# Fitting an antibody to YbeY

YbeY is a bacterial endoribonuclease involved in ribosomal RNA maturation. The site considered here spans a helix, neighbouring strands and the loops around them, and the binder is an antibody Fv.

Target sequence: MITINVEQSVLKDEQKLPKDLIMHVQEAVNGTVPMKKDGVIEVAFVSEAHIQRLNRTHRGKDTITDVLSFEYPDQKDIIGDVAICYNQAKRQAQEGILKEVVDLLVHGILHVLGYDHEKSGQDKLMFSLQDKIVDLLL

Starting Fv: VH: EVQLQQSGAELVKPGASVKLSCTASGFSLTSRILHWVKQRPEQGLEWIGRIIPDQGTTKYDPKFQGKATITADTSSNSAYLQLSSLTSEDTAVYYCSRERFLAGLDYWGQGTLVTVSA VL: DIQMTQSPSSLSASLGGKVTITCKASQDIEKLVAWYQHKPGKGPRLLIHYANVLQPGIPSRFSGSGSGRDYSFSISNLEPEDIATYYCLQSLNDYTFGGGTKLEIK

Structure prediction before any mutation:
Amino acid sequence: MITINVEQSVLKDEQKLPKDLIMHVQEAVNGTVPMKKDGVIEVAFVSEAHIQRLNRTHRGKDTITDVLSFEYPDQKDIIGDVAICYNQAKRQAQEGILKEVVDLLVHGILHVLGYDHEKSGQDKLMFSLQDKIVDLLL
Amino acid sequence: EVQLQQSGAELVKPGASVKLSCTASGFSLTSRILHWVKQRPEQGLEWIGRIIPDQGTTKYDPKFQGKATITADTSSNSAYLQLSSLTSEDTAVYYCSRERFLAGLDYWGQGTLVTVSA
Amino acid sequence: DIQMTQSPSSLSASLGGKVTITCKASQDIEKLVAWYQHKPGKGPRLLIHYANVLQPGIPSRFSGSGSGRDYSFSISNLEPEDIATYYCLQSLNDYTFGGGTKLEIK
Repeated sequence: MITINVEQSVLKDEQKLPKDLIMHVQEAVNGTVPMKKDGVIEVAFVSEAHIQRLNRTHRGKDTITDVLSFEYPDQKDIIGDVAICYNQAKRQAQEGILKEVVDLLVHGILHVLGYDHEKSGQDKLMFSLQDKIVDLLL
Repeated sequence: EVQLQQSGAELVKPGASVKLSCTASGFSLTSRILHWVKQRPEQGLEWIGRIIPDQGTTKYDPKFQGKATITADTSSNSAYLQLSSLTSEDTAVYYCSRERFLAGLDYWGQGTLVTVSA
Repeated sequence: DIQMTQSPSSLSASLGGKVTITCKASQDIEKLVAWYQHKPGKGPRLLIHYANVLQPGIPSRFSGSGSGRDYSFSISNLEPEDIATYYCLQSLNDYTFGGGTKLEIK
């Protein structure tokens, strides 16, 4: 079973994802992803400065980005970490901030589960899984 | 179990060089960031620098530029700190530590004492 | 370079009591501060990251708070095993430790 924890204390109360939505994301991921996996995915909303530092340090890019993920395939009980920048999501949102944040959240979760949209063949699977999960939520 | 095992204590002469090792078990160094930290006797902790082993890239605090060289060998799952042109100011305990993406320096080695004495 | 000014440099407190340690950064560090416990002969132990997020397995009597440039770390219900030196660490740009606080229990 995949457990999804979301740290969102950096967000104002009106920006936070509701607890029931976070539980639905967890249920949708477990019900849609075909792999059996046990462990925790830690998600954090972070400031622009924080995600720029993460991007600089871990990706060699000194820019703000919308989501970063880090997979731990060699560790028991921890699957990966996901960082989401709310302010960047707000700037790029086309169908509202809630949909954008949910898309980024699901996208980051699938990345730490080992899906990679930049490899031929895997992009179709990852986007198909992402669309299924998002449709269950919204 | 996650561990960082550091090499044993060193007694070295001024002007010499020393190379310290830090070997990871329970995880791979391949996409981790590894840090080195210095503590002189009766003093606080000082960040020396870090390496991203799969990129081979390093960054140092300006005070250690030219003094410290950090390397890694992913095949032996180890990182190294080389200190050159040793002086008494280099007498310290040296720690290695791992960075977790969201949590900072979450695991530390036991430390290696380096004593610089004539 | 970002400077971290940690206060006080030493503390003496009674068992069961509460202590508070502060760190002030030379600029806004966006809560990118961690708190460490360091005992002789051992490596430092991460207690708190992101100003107030407790590491798994760390007792809830340890706490952190703050924003901007001003951060605090507290230990309540002091126990003998809390004798140690405590450090803050900023991680916004490179890494800078505070000067440390040596805690003694009288």

Every structure and outcome below is computed from models of the interface, and none is measured. Antibody residues carry HC or LC for heavy or light chain, and unprefixed residues are YbeY's. Numbering runs sequentially along each chain and follows no antibody scheme. Each step edits the parent, the best design so far.

## The helix and its neighbouring strands

Q: HC Ile33 rests against His58, and LC Ser91 has a backbone hydrogen bond with Arg53. What happens with phenylalanine in place of HC Ile33 and isoleucine in place of LC Ser91?

A: The pair is predicted to be very harmful, and the parent stays. The antibody cannot be placed reliably, so there are no new contacts to read. The larger side chains may crowd the helix, but neither can be blamed individually.

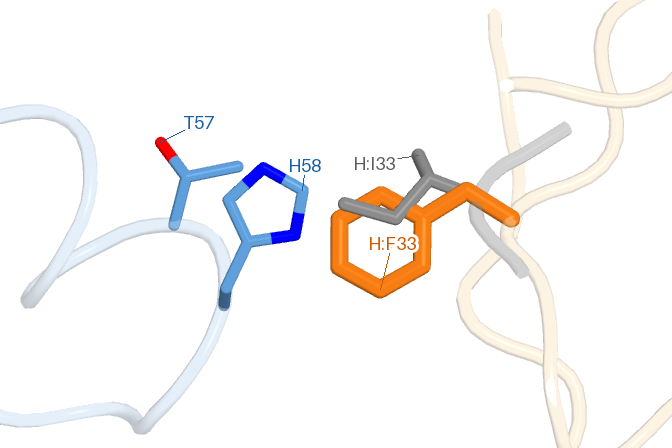
Phenylalanine (orange) in place of HC Ile33 (gray), with the target's Thr57 and His58 in blue. Each close-up shows one of several predicted models, with close polar atoms joined by dashes; the text follows the consensus of the predictions, so the two can differ.

Q: HC Phe101 nestles among Leu54, His58, Leu68, Phe70 and Asp81, with a backbone hydrogen bond to Tyr72. How does tryptophan fare in its place?

A: It is predicted to be harmful and is dropped. Tryptophan keeps only Leu54 and Phe70, and LC Tyr50 loses His50. The double ring is probably too bulky for this largely hydrophobic pocket.

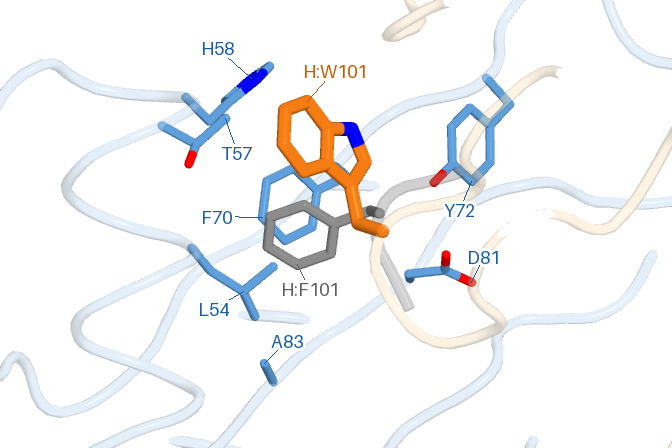
Tryptophan in place of HC Phe101, among Leu54, His58, Phe70, Tyr72 and Asp81.

Q: LC Leu92 makes a backbone hydrogen bond with Arg53. What does isoleucine in its place do?

A: The prediction is harmless but no better, so leucine stays. Isoleucine only grazes Arg53, while HC Ile52 gains contact with Thr57. Side-chain branching seems to matter little here.

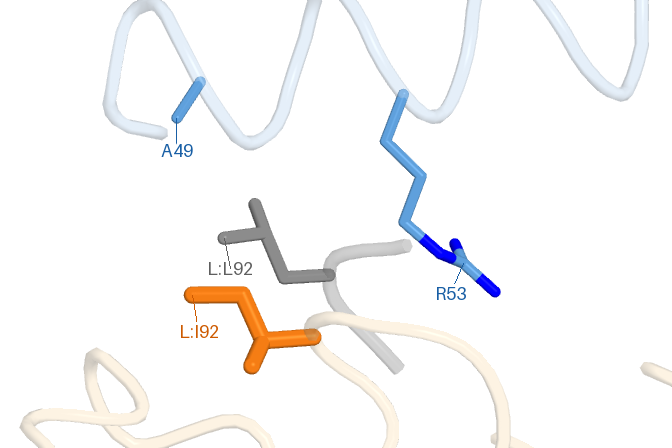
Isoleucine in place of LC Leu92, beside Ala49 and Arg53.

## Around the light-chain loops

Q: LC Lys31 has no consistent contact with YbeY. What comes of tyrosine in its place?

A: This edit is predicted to be helpful and joins the parent. The ring lies against Ser9 and Val10, probably giving that loop a broader, firmer surface than lysine does.

Elsewhere, HC Arg100 gains a salt bridge to Glu42 and contact with Tyr72, and HC Ile52 meets Thr57. In exchange, HC Glu99 loses its salt bridge to Arg53, LC Glu30 leaves Ala49, and LC Tyr50 leaves His50.

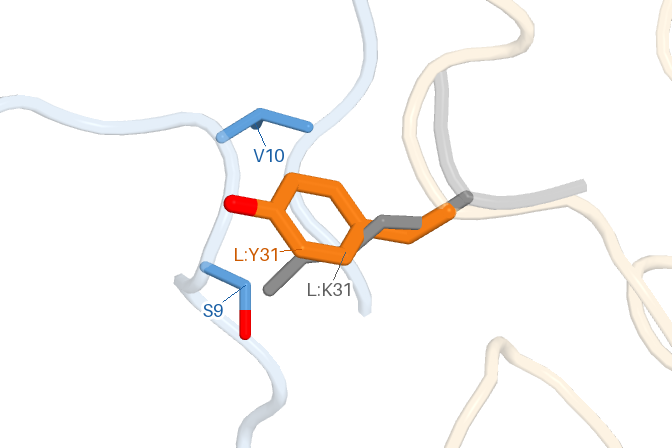
Tyrosine in place of LC Lys31, near Ser9 and Val10, with the old binder overlaid on the new pose.

Q: LC Val53 lightly brushes Glu7 and Glu42. What about proline in its place?

A: Proline is predicted to be harmful, so valine remains. It sits against Glu7, LC Tyr50 reaches Val10, and HC Glu99 and LC Glu30 regain Arg53 and Ala49, respectively. However, Glu42 loses its bonds to HC Arg100 and LC His49, and LC Tyr31 loses Ser9. Proline's rigid backbone may shift the fit away from these partners.

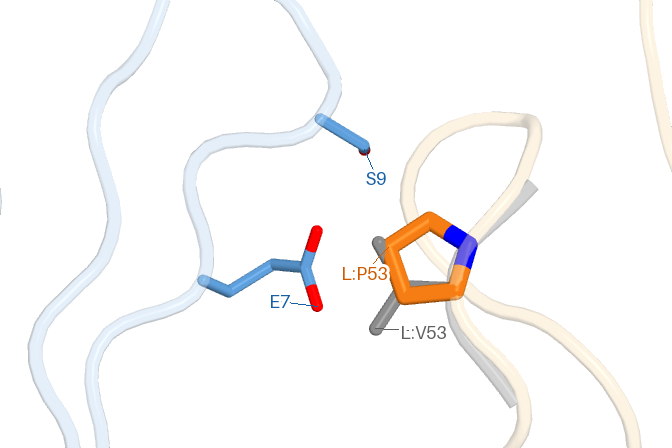
Proline in place of LC Val53, near Glu7 and Ser9, with the old binder overlaid on the new pose.

Q: LC Tyr31 covers Ser9 and Val10. How does the design respond to glutamate in its place?

A: The edit is predicted to be harmful, and tyrosine is kept. Glutamate hardly reaches either residue. Since lysine also does less well, the loop appears to prefer a ring to a flexible chain of either charge.

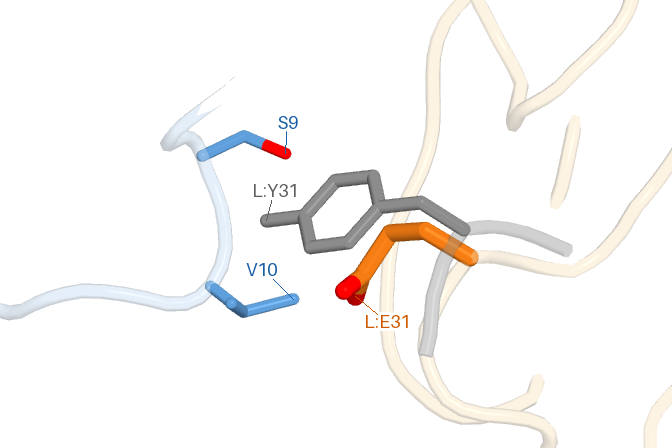
Glutamate in place of LC Tyr31, beside Ser9 and Val10.

Q: LC Leu92 now leans on Arg53 as well as making its backbone hydrogen bond. Does phenylalanine in its place change anything?

A: It is predicted to be harmless, with no real gain, and is not adopted. Both interactions persist. As with isoleucine, this suggests that side-chain shape counts for little here.

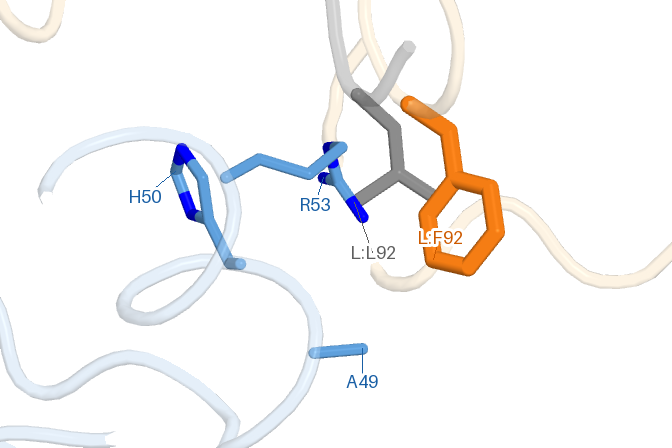
Phenylalanine in place of LC Leu92, with Ala49, His50 and Arg53.

Q: HC Arg50 just reaches Thr57, and LC Asn52 skims Glu7. What follows from histidine in place of HC Arg50 together with tyrosine in place of LC Asn52?

A: Together they are predicted to be harmful, and both are discarded. The histidine finds no lasting partner, while the tyrosine lies against Glu7 and Ser9 and hydrogen-bonds to both. LC Ser91 gains a backbone bond with Arg53, and LC Tyr50 loses Ala44. These contacts do not readily explain the decline.

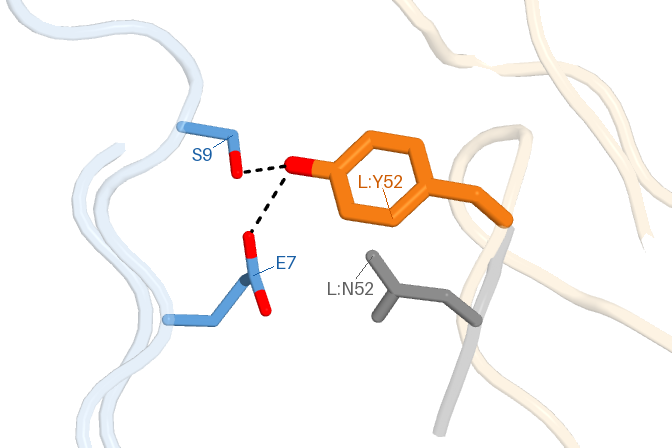
Tyrosine in place of LC Asn52, beside Glu7 and Ser9.

## Around the heavy-chain loops

Q: HC Glu99 makes only glancing contact with His58. What is the effect of tyrosine in its place?

A: This step is predicted to be very harmful, and the parent stands. Tyrosine settles against His58, but HC Phe101 loses that residue and LC Tyr50 loses Ala44. The new ring may displace its neighbour from a more useful position.

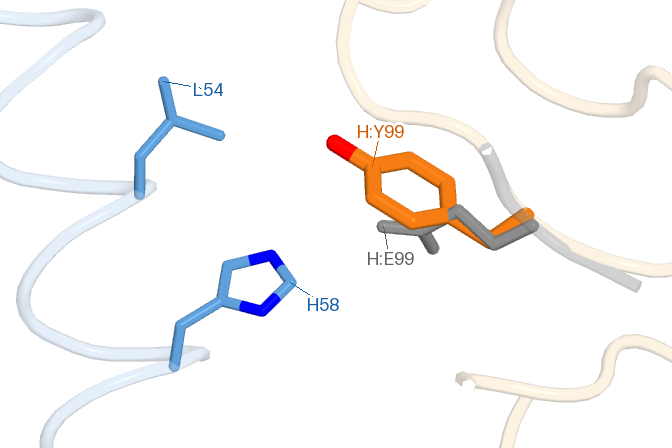
Tyrosine in place of HC Glu99, near Leu54 and His58.

Q: HC Gln55 sits at the fringe of Thr57 and His58. How does arginine do in its place?

A: Arginine is predicted to be helpful and is carried forward. It hydrogen-bonds to the backbone of Thr57. Carbonyl oxygens are often exposed at the end of a helix, which likely suits a long, positively charged donor.

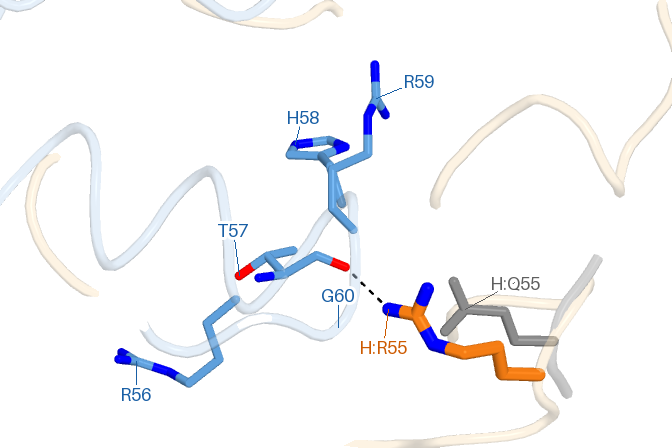
Arginine in place of HC Gln55, alongside Arg56, Thr57, His58 and Arg59.

Q: HC Leu102 rests on Ala83. What happens with methionine in its place?

A: The swap is predicted to be harmful, so leucine stays. Methionine keeps Ala83 and adds Val46 and His50, while HC Ser28 gains a backbone bond with Asp74. The contacts leave the result unexplained, though ordering a more flexible side chain may carry a cost.

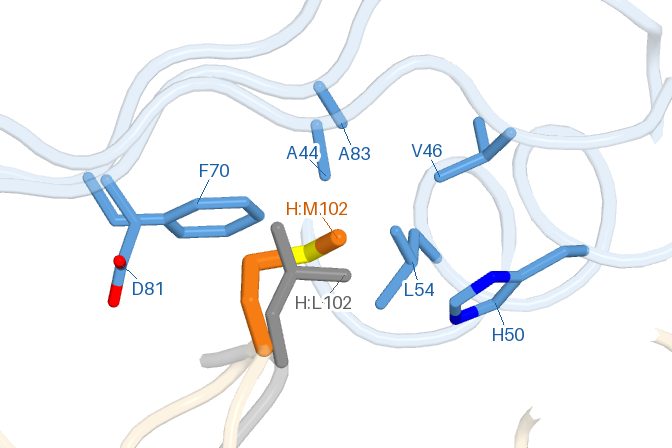
Methionine in place of HC Leu102, among Ala44, Val46, His50, Asp81 and Ala83.

Q: HC Arg50 still only grazes Thr57. What does histidine in its place do alone?

A: Alone it is predicted to be harmless, though without benefit, and the parent is unchanged. Histidine again has no stable target contact, while HC Arg100 and HC Leu102 close in on Asp81. This points to LC Tyr52 as the problem in the earlier pair, although the parent has since changed.

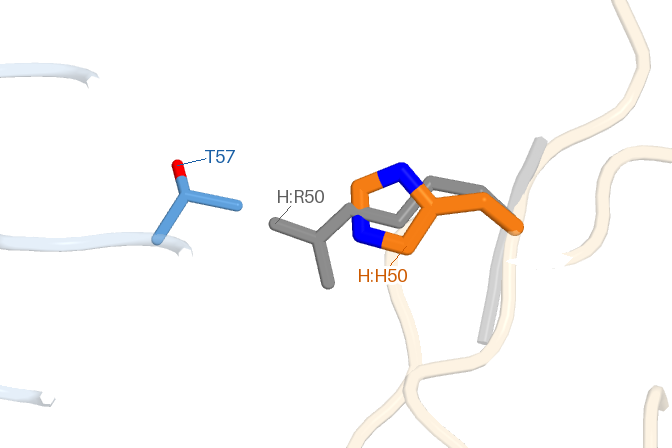
Histidine in place of HC Arg50, near Thr57.

Q: HC Phe101 touches Leu54, His58, Leu68, Phe70, Asp81 and Ala83, and LC Leu92 touches His50 and Arg53. They make backbone bonds with Tyr72 and Arg53, respectively. What about leucine in place of HC Phe101 with glycine in place of LC Leu92?

A: The combination is predicted to be helpful and becomes the parent. Leucine gives up Leu68 and Ala83 but holds the other contacts, including the Tyr72 bond. Glycine keeps only the backbone bond with Arg53. HC Arg100 now presses against Asp81, and HC Leu102 against Glu42 and Ala44. Smaller residues may let the heavy-chain loop settle onto the strands, but neither edit can be credited separately.

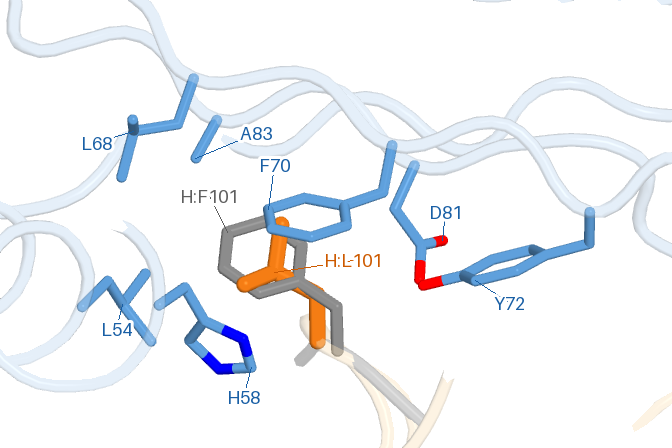
Leucine in place of HC Phe101, among Leu54, His58, Phe70, Tyr72 and Asp81.

Q: HC Glu99 remains in faint contact with His58. What does aspartate in its place bring?

A: The shorter acid is predicted to be harmful and is left behind. It brushes His58 just as glutamate does, so target contacts offer no explanation. Given the tyrosine result, glutamate may help maintain the loop's shape.

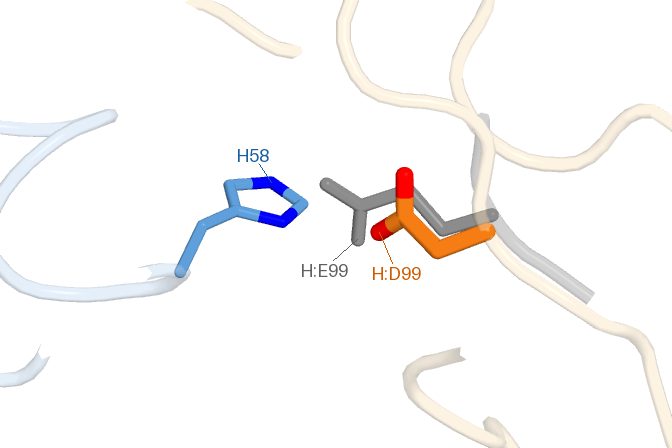
Aspartate in place of HC Glu99, beside His58.

Q: HC Arg100 forms salt bridges with Glu42 and Asp81 and lies along Tyr72, Ile78 and Asp81. How does glycine fare in its place?

A: Glycine is predicted to be very harmful, and arginine stays. No trustworthy arrangement of the complex emerges. The edit removes the positive charge facing those acids and probably loosens the loop too.

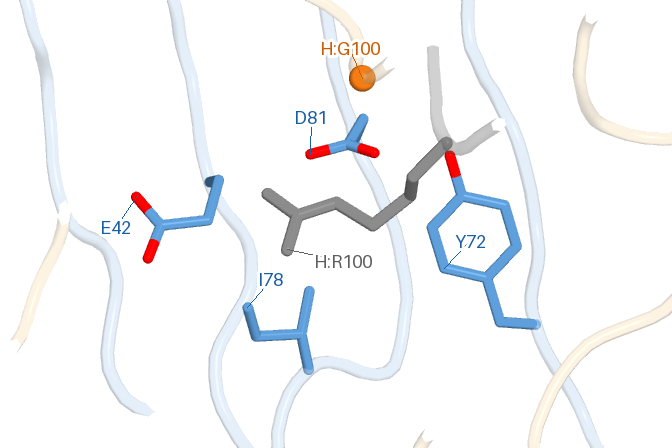
Glycine in place of HC Arg100, with Glu42, Tyr72, Ile78 and Asp81.

## The interface as a whole

The best design has tyrosine in place of LC Lys31, arginine in place of HC Gln55, leucine in place of HC Phe101 and glycine in place of LC Leu92. It is predicted to be far better than the start, and its interface is modelled with confidence.

Best design: VH: EVQLQQSGAELVKPGASVKLSCTASGFSLTSRILHWVKQRPEQGLEWIGRIIPDRGTTKYDPKFQGKATITADTSSNSAYLQLSSLTSEDTAVYYCSRERLLAGLDYWGQGTLVTVSA VL: DIQMTQSPSSLSASLGGKVTITCKASQDIEYLVAWYQHKPGKGPRLLIHYANVLQPGIPSRFSGSGSGRDYSFSISNLEPEDIATYYCLQSGNDYTFGGGTKLEIK

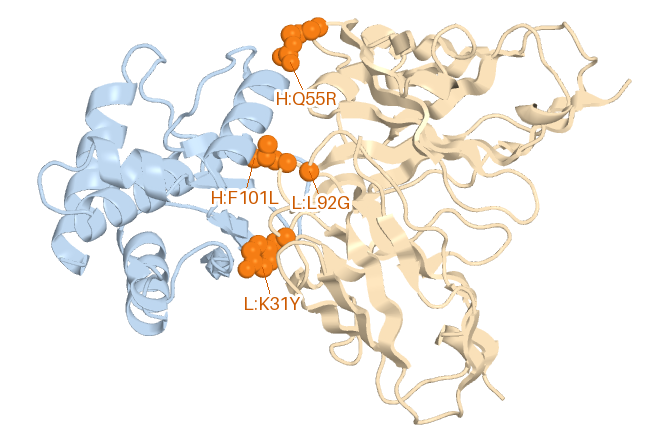
The whole complex, with YbeY pale blue, the antibody pale orange and side chains that differ from the start as orange spheres.

At the centre, the predictions favor arginine at HC 100, facing Glu42 and Asp81, followed by moderately sized hydrophobic residues. Leucine or phenylalanine at HC 101 fits among Leu54, His58 and Phe70, and leucine at HC 102 lies across the strands.

At the edges, they favor tyrosine at LC 31 against Ser9 and Val10, and a long hydrogen-bond donor at HC 55 for the Thr57 backbone. LC 92 tolerates varied residues, while HC 99 does best as glutamate despite little target contact.

The models argue against tryptophan at HC 101, methionine at HC 102, glycine at HC 100, proline at LC 53, probably tyrosine at LC 52, and enlarging HC 33 and LC 91 together. Extra contacts alone are a poor guide, since several edits add them and are still predicted to do harm.